Target, a protein adenylyltransferase from Candidatus Saccharibacteria (possibly a single domain of it): MHNRLGITTANELARAEKATAATMTTAILENVEPNSWKPSLLRDLHYKLFGQIYSWTGECRTAEIGKGTSHSAAAEHVTTQVETVLDALEQERQHWNPRTTAVLDRLAHYYSELNAIHPFREGNGRTIRLFLSLLTNHYGWWLDWTAMTAEENV

Starting design, a 64-residue minibinder: MKLPIRLIRRDKESGKVVIIDGVVDPDTGEAEIVSEKNDPPEEVKKNLLKFLKLARAAFLAENQ

The predicted pose of the binder on its target:
Amino acid sequence: MHNRLGITTANELARAEKATAATMTTAILENVEPNSWKPSLLRDLHYKLFGQIYSWTGECRTAEIGKGTSHSAAAEHVTTQVETVLDALEQERQHWNPRTTAVLDRLAHYYSELNAIHPFREGNGRTIRLFLSLLTNHYGWWLDWTAMTAEENV
Amino acid sequence: MKLPIRLIRRDKESGKVVIIDGVVDPDTGEAEIVSEKNDPPEEVKKNLLKFLKLARAAFLAENQ
């Protein structure tokens, strides 16, 4: 896979990606306080997590990274789907108070919807989980997914 | 092996840290609360159980 670091072995690339994403996740959780949960945030988080490693980050599956050439229809479809899901989220959360538990009730719905869309070539799970962790943090709940992510092969 | 999730919240009034640990069996879909600290509300525990069951489905789809 093409990468900004010139790493040529899959194992070394996976280790660098994992270490970098873990460091950036901690920094983002400590320093990023979003005002909205729009598609631009989702793309920005993907870029923050993986942009030091890959040039196609922050772009839905239309990013040119040598993975394929027929992405325009898929990317057009993905962009609209992400917009629809996250517009619903933004509309819904306007009725949540700062101490709401409603975020916990709706979390699995948005996790399932975003994963089904699969907006990026790689890093979807980590990006979506971080996006939703920032959402739950905004409403006062710290959500620890680390053991679930530990079952991913990296 | 069961998939674990932890929820944490600091109660602003008491300063107590509410912690809830739950697990879900990826094969059966059964979810349960395995530990809790500082009296988490029943609604929160119900929401975590609901989330565990639905997150399992998303986790399995993610790994296809």
């Amino acid at each position: 896979m093409h990468n900004r670091l010139g790493i040529t072995t899959a194992n070394e690339l996976a280790r660098a990606e994992k270490a970098t994403a873990a460091t950036m996740t901690t920094a983002i959780l400590e320093n990023v306080e979003p005002n909205s949960w729009k598609p631009s945030l989702l793309r920005d988080l993907h870029y923050k997590l993986f942009g030091q490693i890959y040039s196609w980050t922050g772009e839905c599956r239309t990013a040119e990274i040598g993975k394929g050439t027929s992405h325009s229809a898929a990317a057009e479809h993905v962009t609209t789907q992400v917009e629809t899901v996250l517009d619903a989220l933004e509309q819904e959360r306007q009725h949540w108070n700062p101490r709401t538990t409603a975020v916990l009730d709706r979390l699995a719905h948005y996790y399932s919807e975003l994963n089904a869309i699969h907006p990026f070539r790689e890093g979807n799970g980590r990006t979506i989980r971080l996006f939703l962790s920032l959402l739950t943090n905004h409403y006062g709940w710290w959500l620890d997914w680390t053991a679930m992510t530990a079952e991913e092969n990296v | 092996m069961k998939l674990p999730i932890r929820l944490i919240r600091r109660d602003k009034e008491s300063g107590k840290v509410v912690i809830i640990d739950g697990v879900v069996d990826p094969d059966t879909g059964e979810a349960e609360i395995v530990s809790e600290k500082n009296d988490p509300p029943e609604e929160v525990k119900k929401n975590l159980l609901k989330f565990l069951k639905l997150a399992r489905a998303a986790f399995l789809a993610e790994n296809q």

The site combined a helical face of the target, including Thr101, Leu104, Asp105, Ala108 and Tyr111, with an adjacent strand, Trp142 to Asp144, flanked by loop residues such as Trp141, Trp145 and Met148. The binder's first strand paired with that strand, while its helix lay along the helical face and reached Arg129. All structures and effects on binding here are a model's predictions, presumably reasonable but not measured.

## Mutant 1: I8P

Ile8, in the binder's first strand, packed against target Trp142 and shared a backbone hydrogen bond with it. With proline there, the modelled interface deteriorated sharply, and the starting design remained the running best. No reliable bound arrangement emerged. Proline lacks an amide hydrogen and fits strands poorly, so it probably disrupted the pairing.

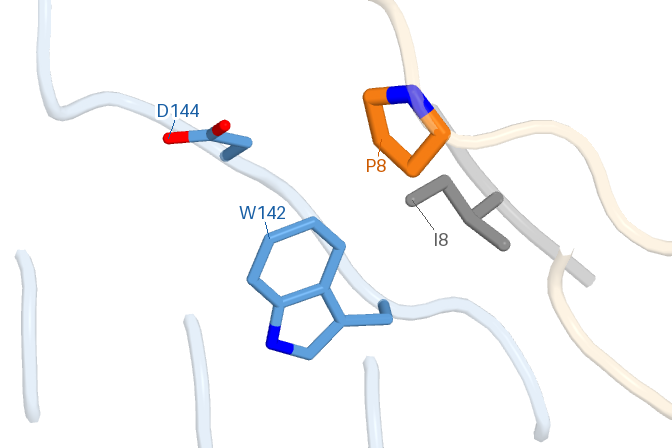
I8P overlaid on the earlier pose near Trp142 and Asp144, with the old side chain gray, the new one orange and target residues blue. The close-ups each come from a single predicted structure, whose polar contacts are dashed; the text counts only contacts that most of the models share.

## Mutant 2: N47Q

Asn47 of the binder's helix rested on target Leu104 and Asp105. Lengthening it to glutamine left predicted affinity about the same, and the substitution was dropped. Gln47 touched the same residues, apparently offering nothing new with its similar amide.

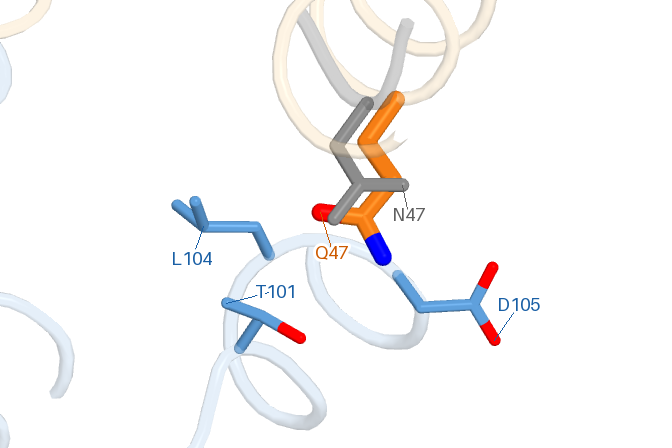
N47Q with target Thr101, Leu104 and Asp105.

## Mutant 3: L3I

Leu3, early in the binder's strand, lay against target Met148. The modelled interface held steady with isoleucine, which was not kept. Ile3 preserved the contact, as might be expected of an equally hydrophobic isomer.

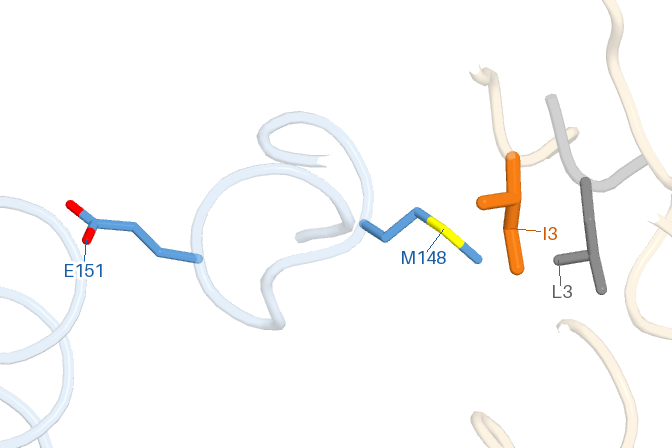
L3I with target Met148 and Glu151.

## Mutant 4: L3Y

The same leucine, beside target Met148, became tyrosine. No real change in affinity was expected, so Leu3 stayed. The ring also rested on Met148, but its extra bulk found no further partner.

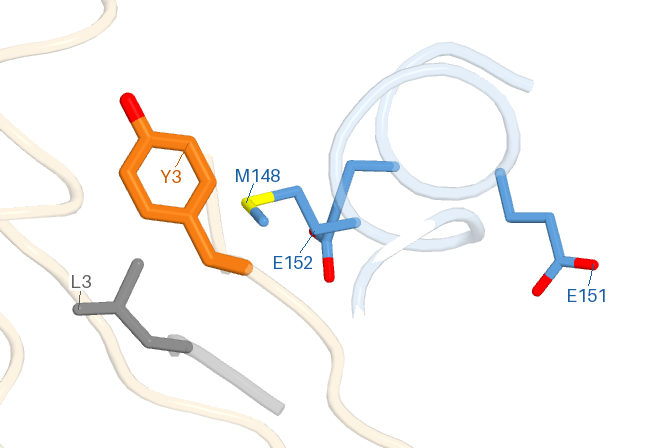
L3Y with target Met148, Glu151 and Glu152.

## Mutant 5: I8S

Serine replaced binder Ile8, which met target Trp142 through both backbone and side chain. The modelled interface improved, and this mutant became the running best. Ser8 kept the backbone hydrogen bond but gave up the packing. Elsewhere, binder Val44 reached target Thr101, while binder Lys50 lost its salt bridge to Asp105 and Ala55 left target Tyr111. These shifts did not explain the gain, though they suggested that isoleucine's packing was dispensable.

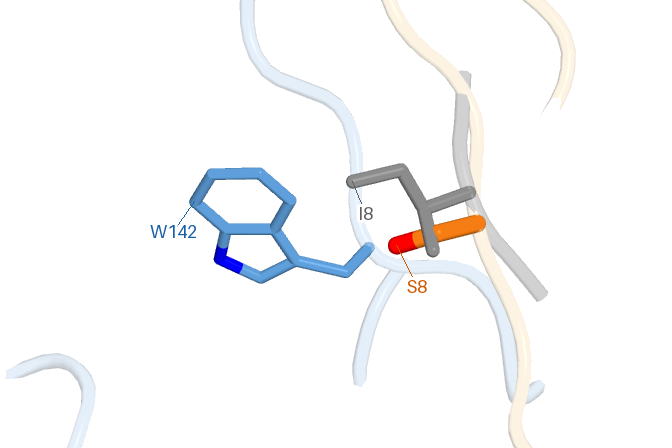
I8S with target Trp142.

## Mutant 6: A58N

Binder Ala58, late in the helix, touched target Tyr111 and Ser112. Asparagine made little difference to predicted affinity and was not retained. It stayed against Tyr111 and hydrogen bonded to Ser112, a bond that may only have repaid the cost of taking the amide out of water.

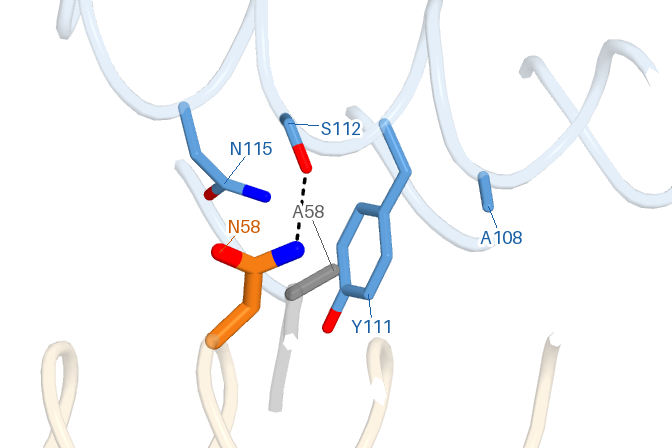
A58N with target Ala108, Tyr111, Ser112 and Asn115.

## Mutant 7: L3D

Aspartate put a charge where binder Leu3 had packed on target Met148. The modelled interface was neither better nor worse, and the running best stood. Asp3 only grazed target Ala147, and the binder's Lys50 regained its salt bridge. With isoleucine, tyrosine and aspartate all tolerated, position 3 appeared to contribute little.

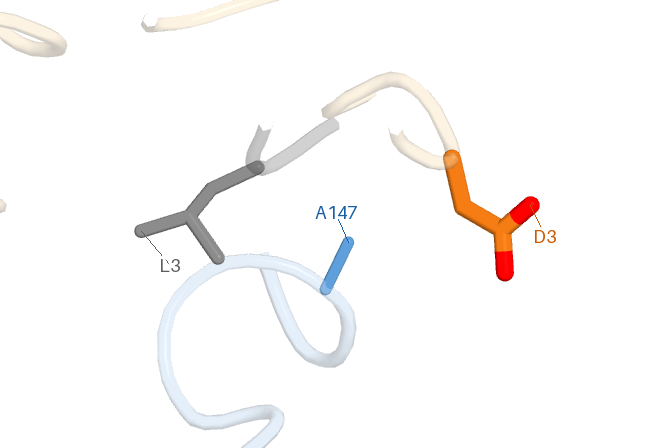
L3D with target Ala147, the old binder overlaid on the new pose.

## Mutant 8: L7I

Leu7, in the binder's strand, packed against target Leu104 and Trp141. Isoleucine was expected to leave affinity unchanged and was set aside. It kept both contacts and added Leu143, so either isomer seemed to suit this hydrophobic patch.

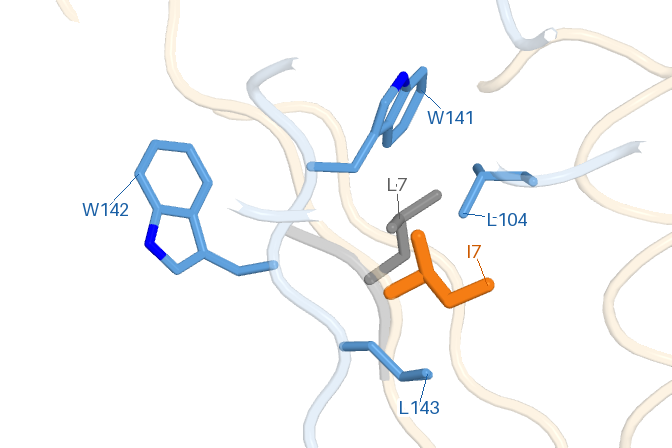
L7I with target Leu104, Trp141, Trp142 and Leu143.

## Mutant 9: N63D

Asn63, in the binder's tail, had no lasting contact with the target. Swapping it for aspartate had no clear effect on the modelled interface, and Asn63 stayed. Asp63 likewise found no partner, which probably made its charge irrelevant. Far away, binder Arg9 gained hydrogen bonds to the backbone of target Arg99 and Tyr139, without evident benefit.

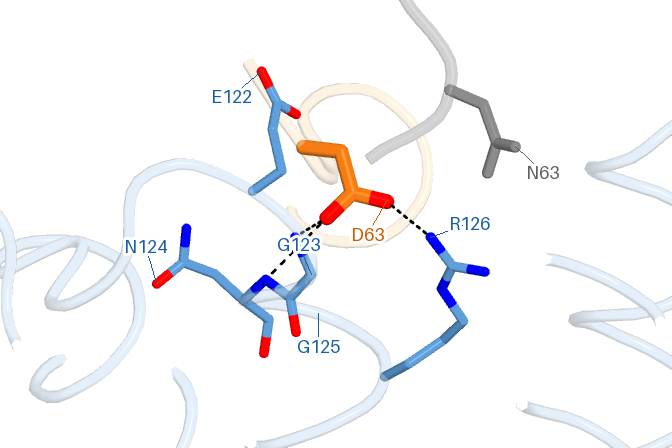
N63D with target residues Glu122 to Arg126, the old binder overlaid on the new pose.

## Mutant 10: E62Y

At the end of the binder's helix, Glu62 hydrogen bonded to target Tyr111 and formed a salt bridge with Arg129, while lying near the like charge of Glu151. Tyrosine was expected to reduce affinity and was rejected. Tyr62 packed on target Asn115 and Ala116 instead. A large neutral ring was probably a poor substitute for a carboxylate in this polar corner.

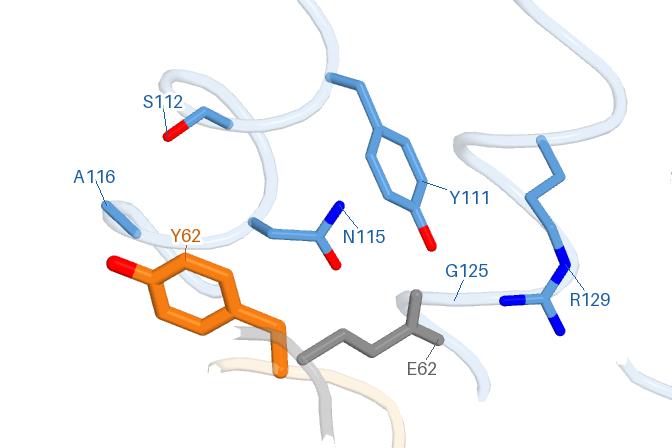
E62Y with target Tyr111, Ser112, Asn115, Ala116, Gly125 and Arg129.

## Mutant 11: L54M

Leu54, midway along the binder's helix, covered target Ala108. Predicted affinity hardly moved with methionine, so leucine remained. Met54 covered the same alanine, and either nonpolar chain seemed adequate.

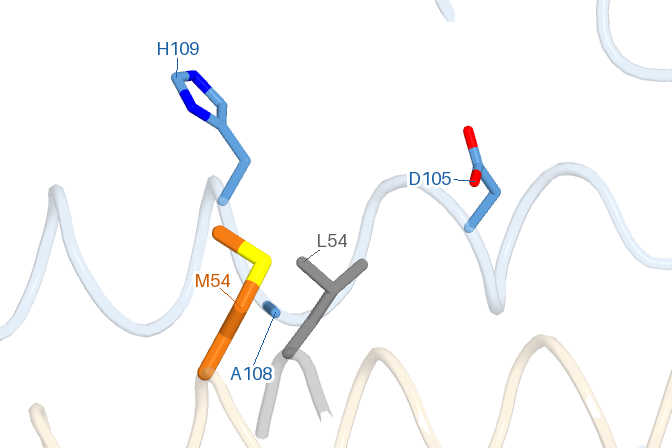
L54M with target Asp105, Ala108 and His109.

## Mutant 12: S8W

Binder Ser8, held to target Trp142 only by a backbone hydrogen bond, became tryptophan. The modelled interface stayed level, and serine was kept. Trp8 retained the bond and added packing on Trp142. Since small and large residues did equally well, size could not explain serine's advantage over isoleucine; an intact backbone bond looked like the main requirement.

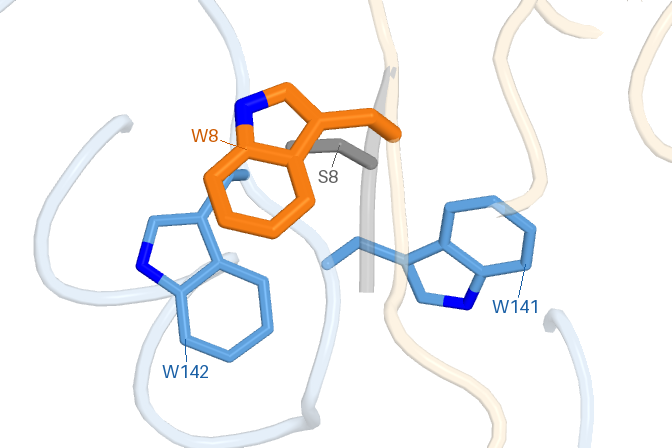
S8W with target Trp141 and Trp142.

## Mutant 13: R9K

Arg9 of the binder's strand leaned on target Trp141. Lysine brought no expected change in affinity and was not adopted. It touched Trp141 and Gly140, suggesting that either long, basic side chain could lie across the indole.

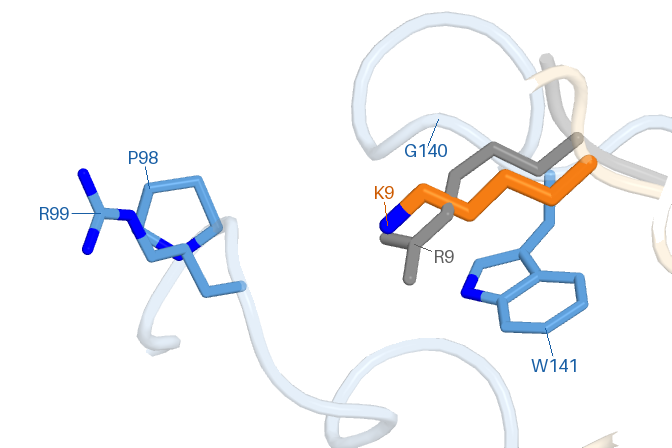
R9K with target Pro98, Arg99, Gly140 and Trp141.

## Mutant 14: N47I

In the running best, binder Asn47 touched target Thr101 and hydrogen bonded to it. Isoleucine improved the modelled interface greatly, giving a new running best. Ile47 packed on Leu104 and Asp105. Along the binder's helix, Lys50 recovered its salt bridge and Leu54 reached target Tyr111 and Ser112, although Phe59 left target Met148 and Glu62 lost its bridge to Arg129. Glutamine had touched Leu104 and Asp105 without benefit, so the gain probably came from covering Leu104 with a nonpolar side chain, which may have reseated the helix.

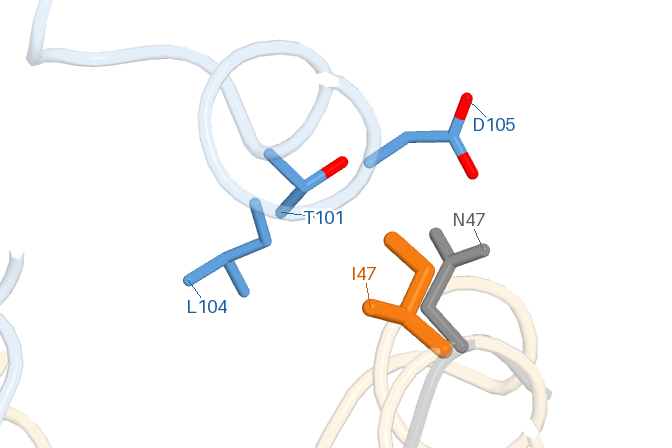
N47I with target Thr101, Leu104 and Asp105, the old binder overlaid on the new pose.

## Mutant 15: A55R

Ala55, on the binder's helix, sat against target Tyr111, Trp145 and Met148. Arginine was expected to enhance affinity, and it joined Ser8 and Ile47 in the running best. Arg55 packed on Trp145 and hydrogen bonded to its backbone. The binder's strand also shifted, with Leu3 and Ile5 leaving Met148 and Pro4 moving to target Thr146. Arginine's reach to that backbone plausibly outweighed any repulsion from nearby target Arg129.

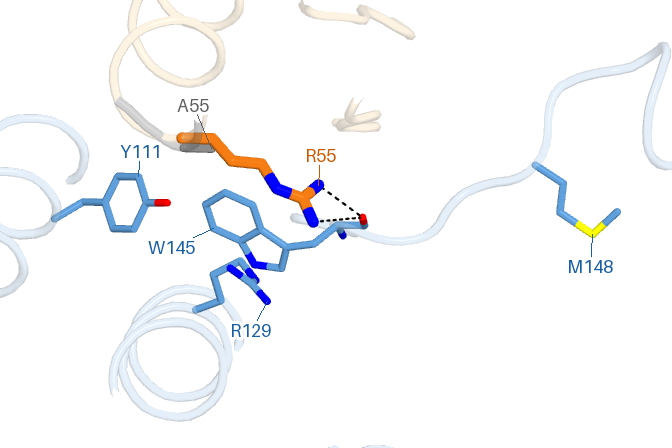
A55R with target Tyr111, Arg129, Trp145 and Met148.

## Mutant 16: I5V

Ile5, in the binder's strand, now rested on target Trp145. Trimming it to valine left the modelled interface much as it was, and Ile5 remained. Val5 still reached the tryptophan, so the missing carbon seemed unimportant.

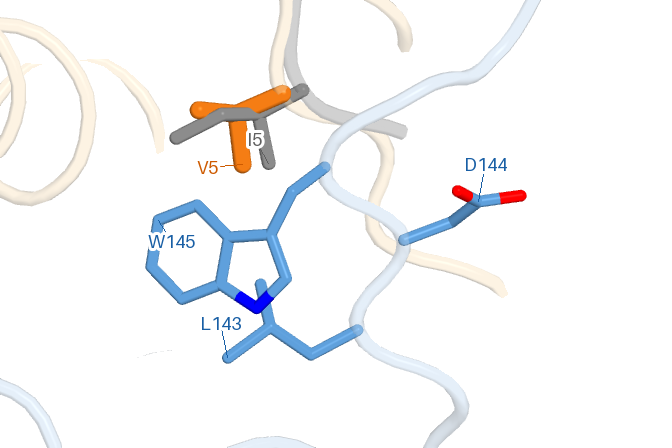
I5V with target Leu143, Asp144 and Trp145.

## Mutant 17: E62D

By this stage, binder Glu62 hydrogen bonded to the backbone of target Gly125. Predicted affinity was similar with aspartate, which was not carried forward. Asp62 made the same bond. Alongside the tyrosine result, this suggested that the carboxylate mattered more than its exact reach.

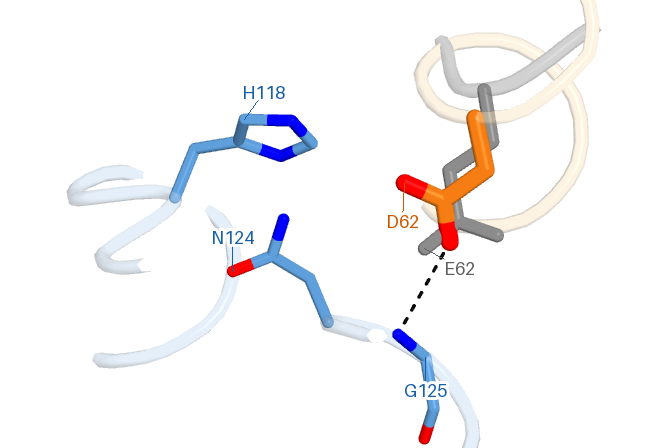
E62D with target His118, Asn124 and Gly125.

## Mutant 18: I47V

Binder Ile47, packed on target Leu104 and Asp105, was shortened to valine. The modelled interface was essentially unaltered, so isoleucine stayed. Val47 kept both contacts, supporting the idea that nonpolar character counted for more here than exact size.

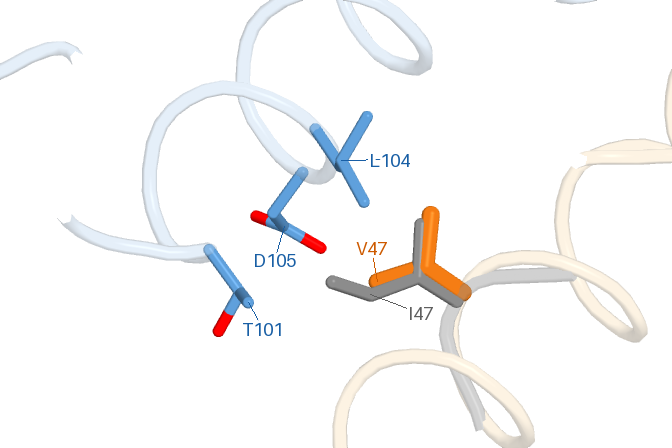
I47V with target Thr101, Leu104 and Asp105.

## Mutant 19: E43A

Glu43, near the start of the binder's helix, only brushed target Thr101. Alanine was expected neither to enhance nor to reduce affinity, and was not kept. Its contact was just as marginal, implying that this side chain added little.

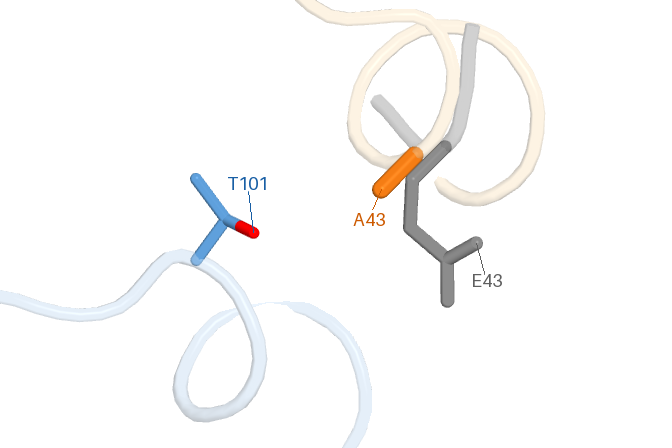
E43A with target Thr101.

## The overall best design

The best design was mutant 15, carrying I8S, N47I and A55R: MKLPIRLSRRDKESGKVVIIDGVVDPDTGEAEIVSEKNDPPEEVKKILLKFLKLRRAAFLAENQ

Its interface was modelled with confidence and was greatly improved over the start.

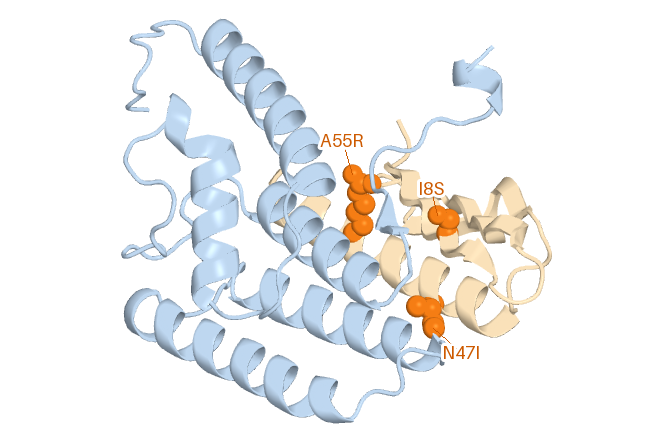
The final complex, with the target pale blue, the binder pale orange and side chains that differ from the start as orange spheres.

## What the predictions favored

The predictions favored a binder strand paired through the backbone of positions 6 and 8 with target Asp144 and Trp142. Serine or tryptophan served at position 8, and isoleucine less well. Aliphatic residues at 5 and 7 and a long basic residue at 9 covered target Trp145, Leu143 and Trp141.

On the binder's helix, the largest predicted gain came from isoleucine at 47, against target Leu104, and valine did as well. Val44, Phe51 and leucine or methionine at 54 completed the nonpolar face, though 44 and 51 were never varied. Lys50, also untested, paired with target Asp105. Arginine was favored at 55, reaching the Trp145 backbone, and glutamate or aspartate at 62, near Gly125. Positions 3, 43, 58 and 63 tolerated what was tried. The predictions argued against proline in the paired strand, a polar amide at 47 and tyrosine at 62.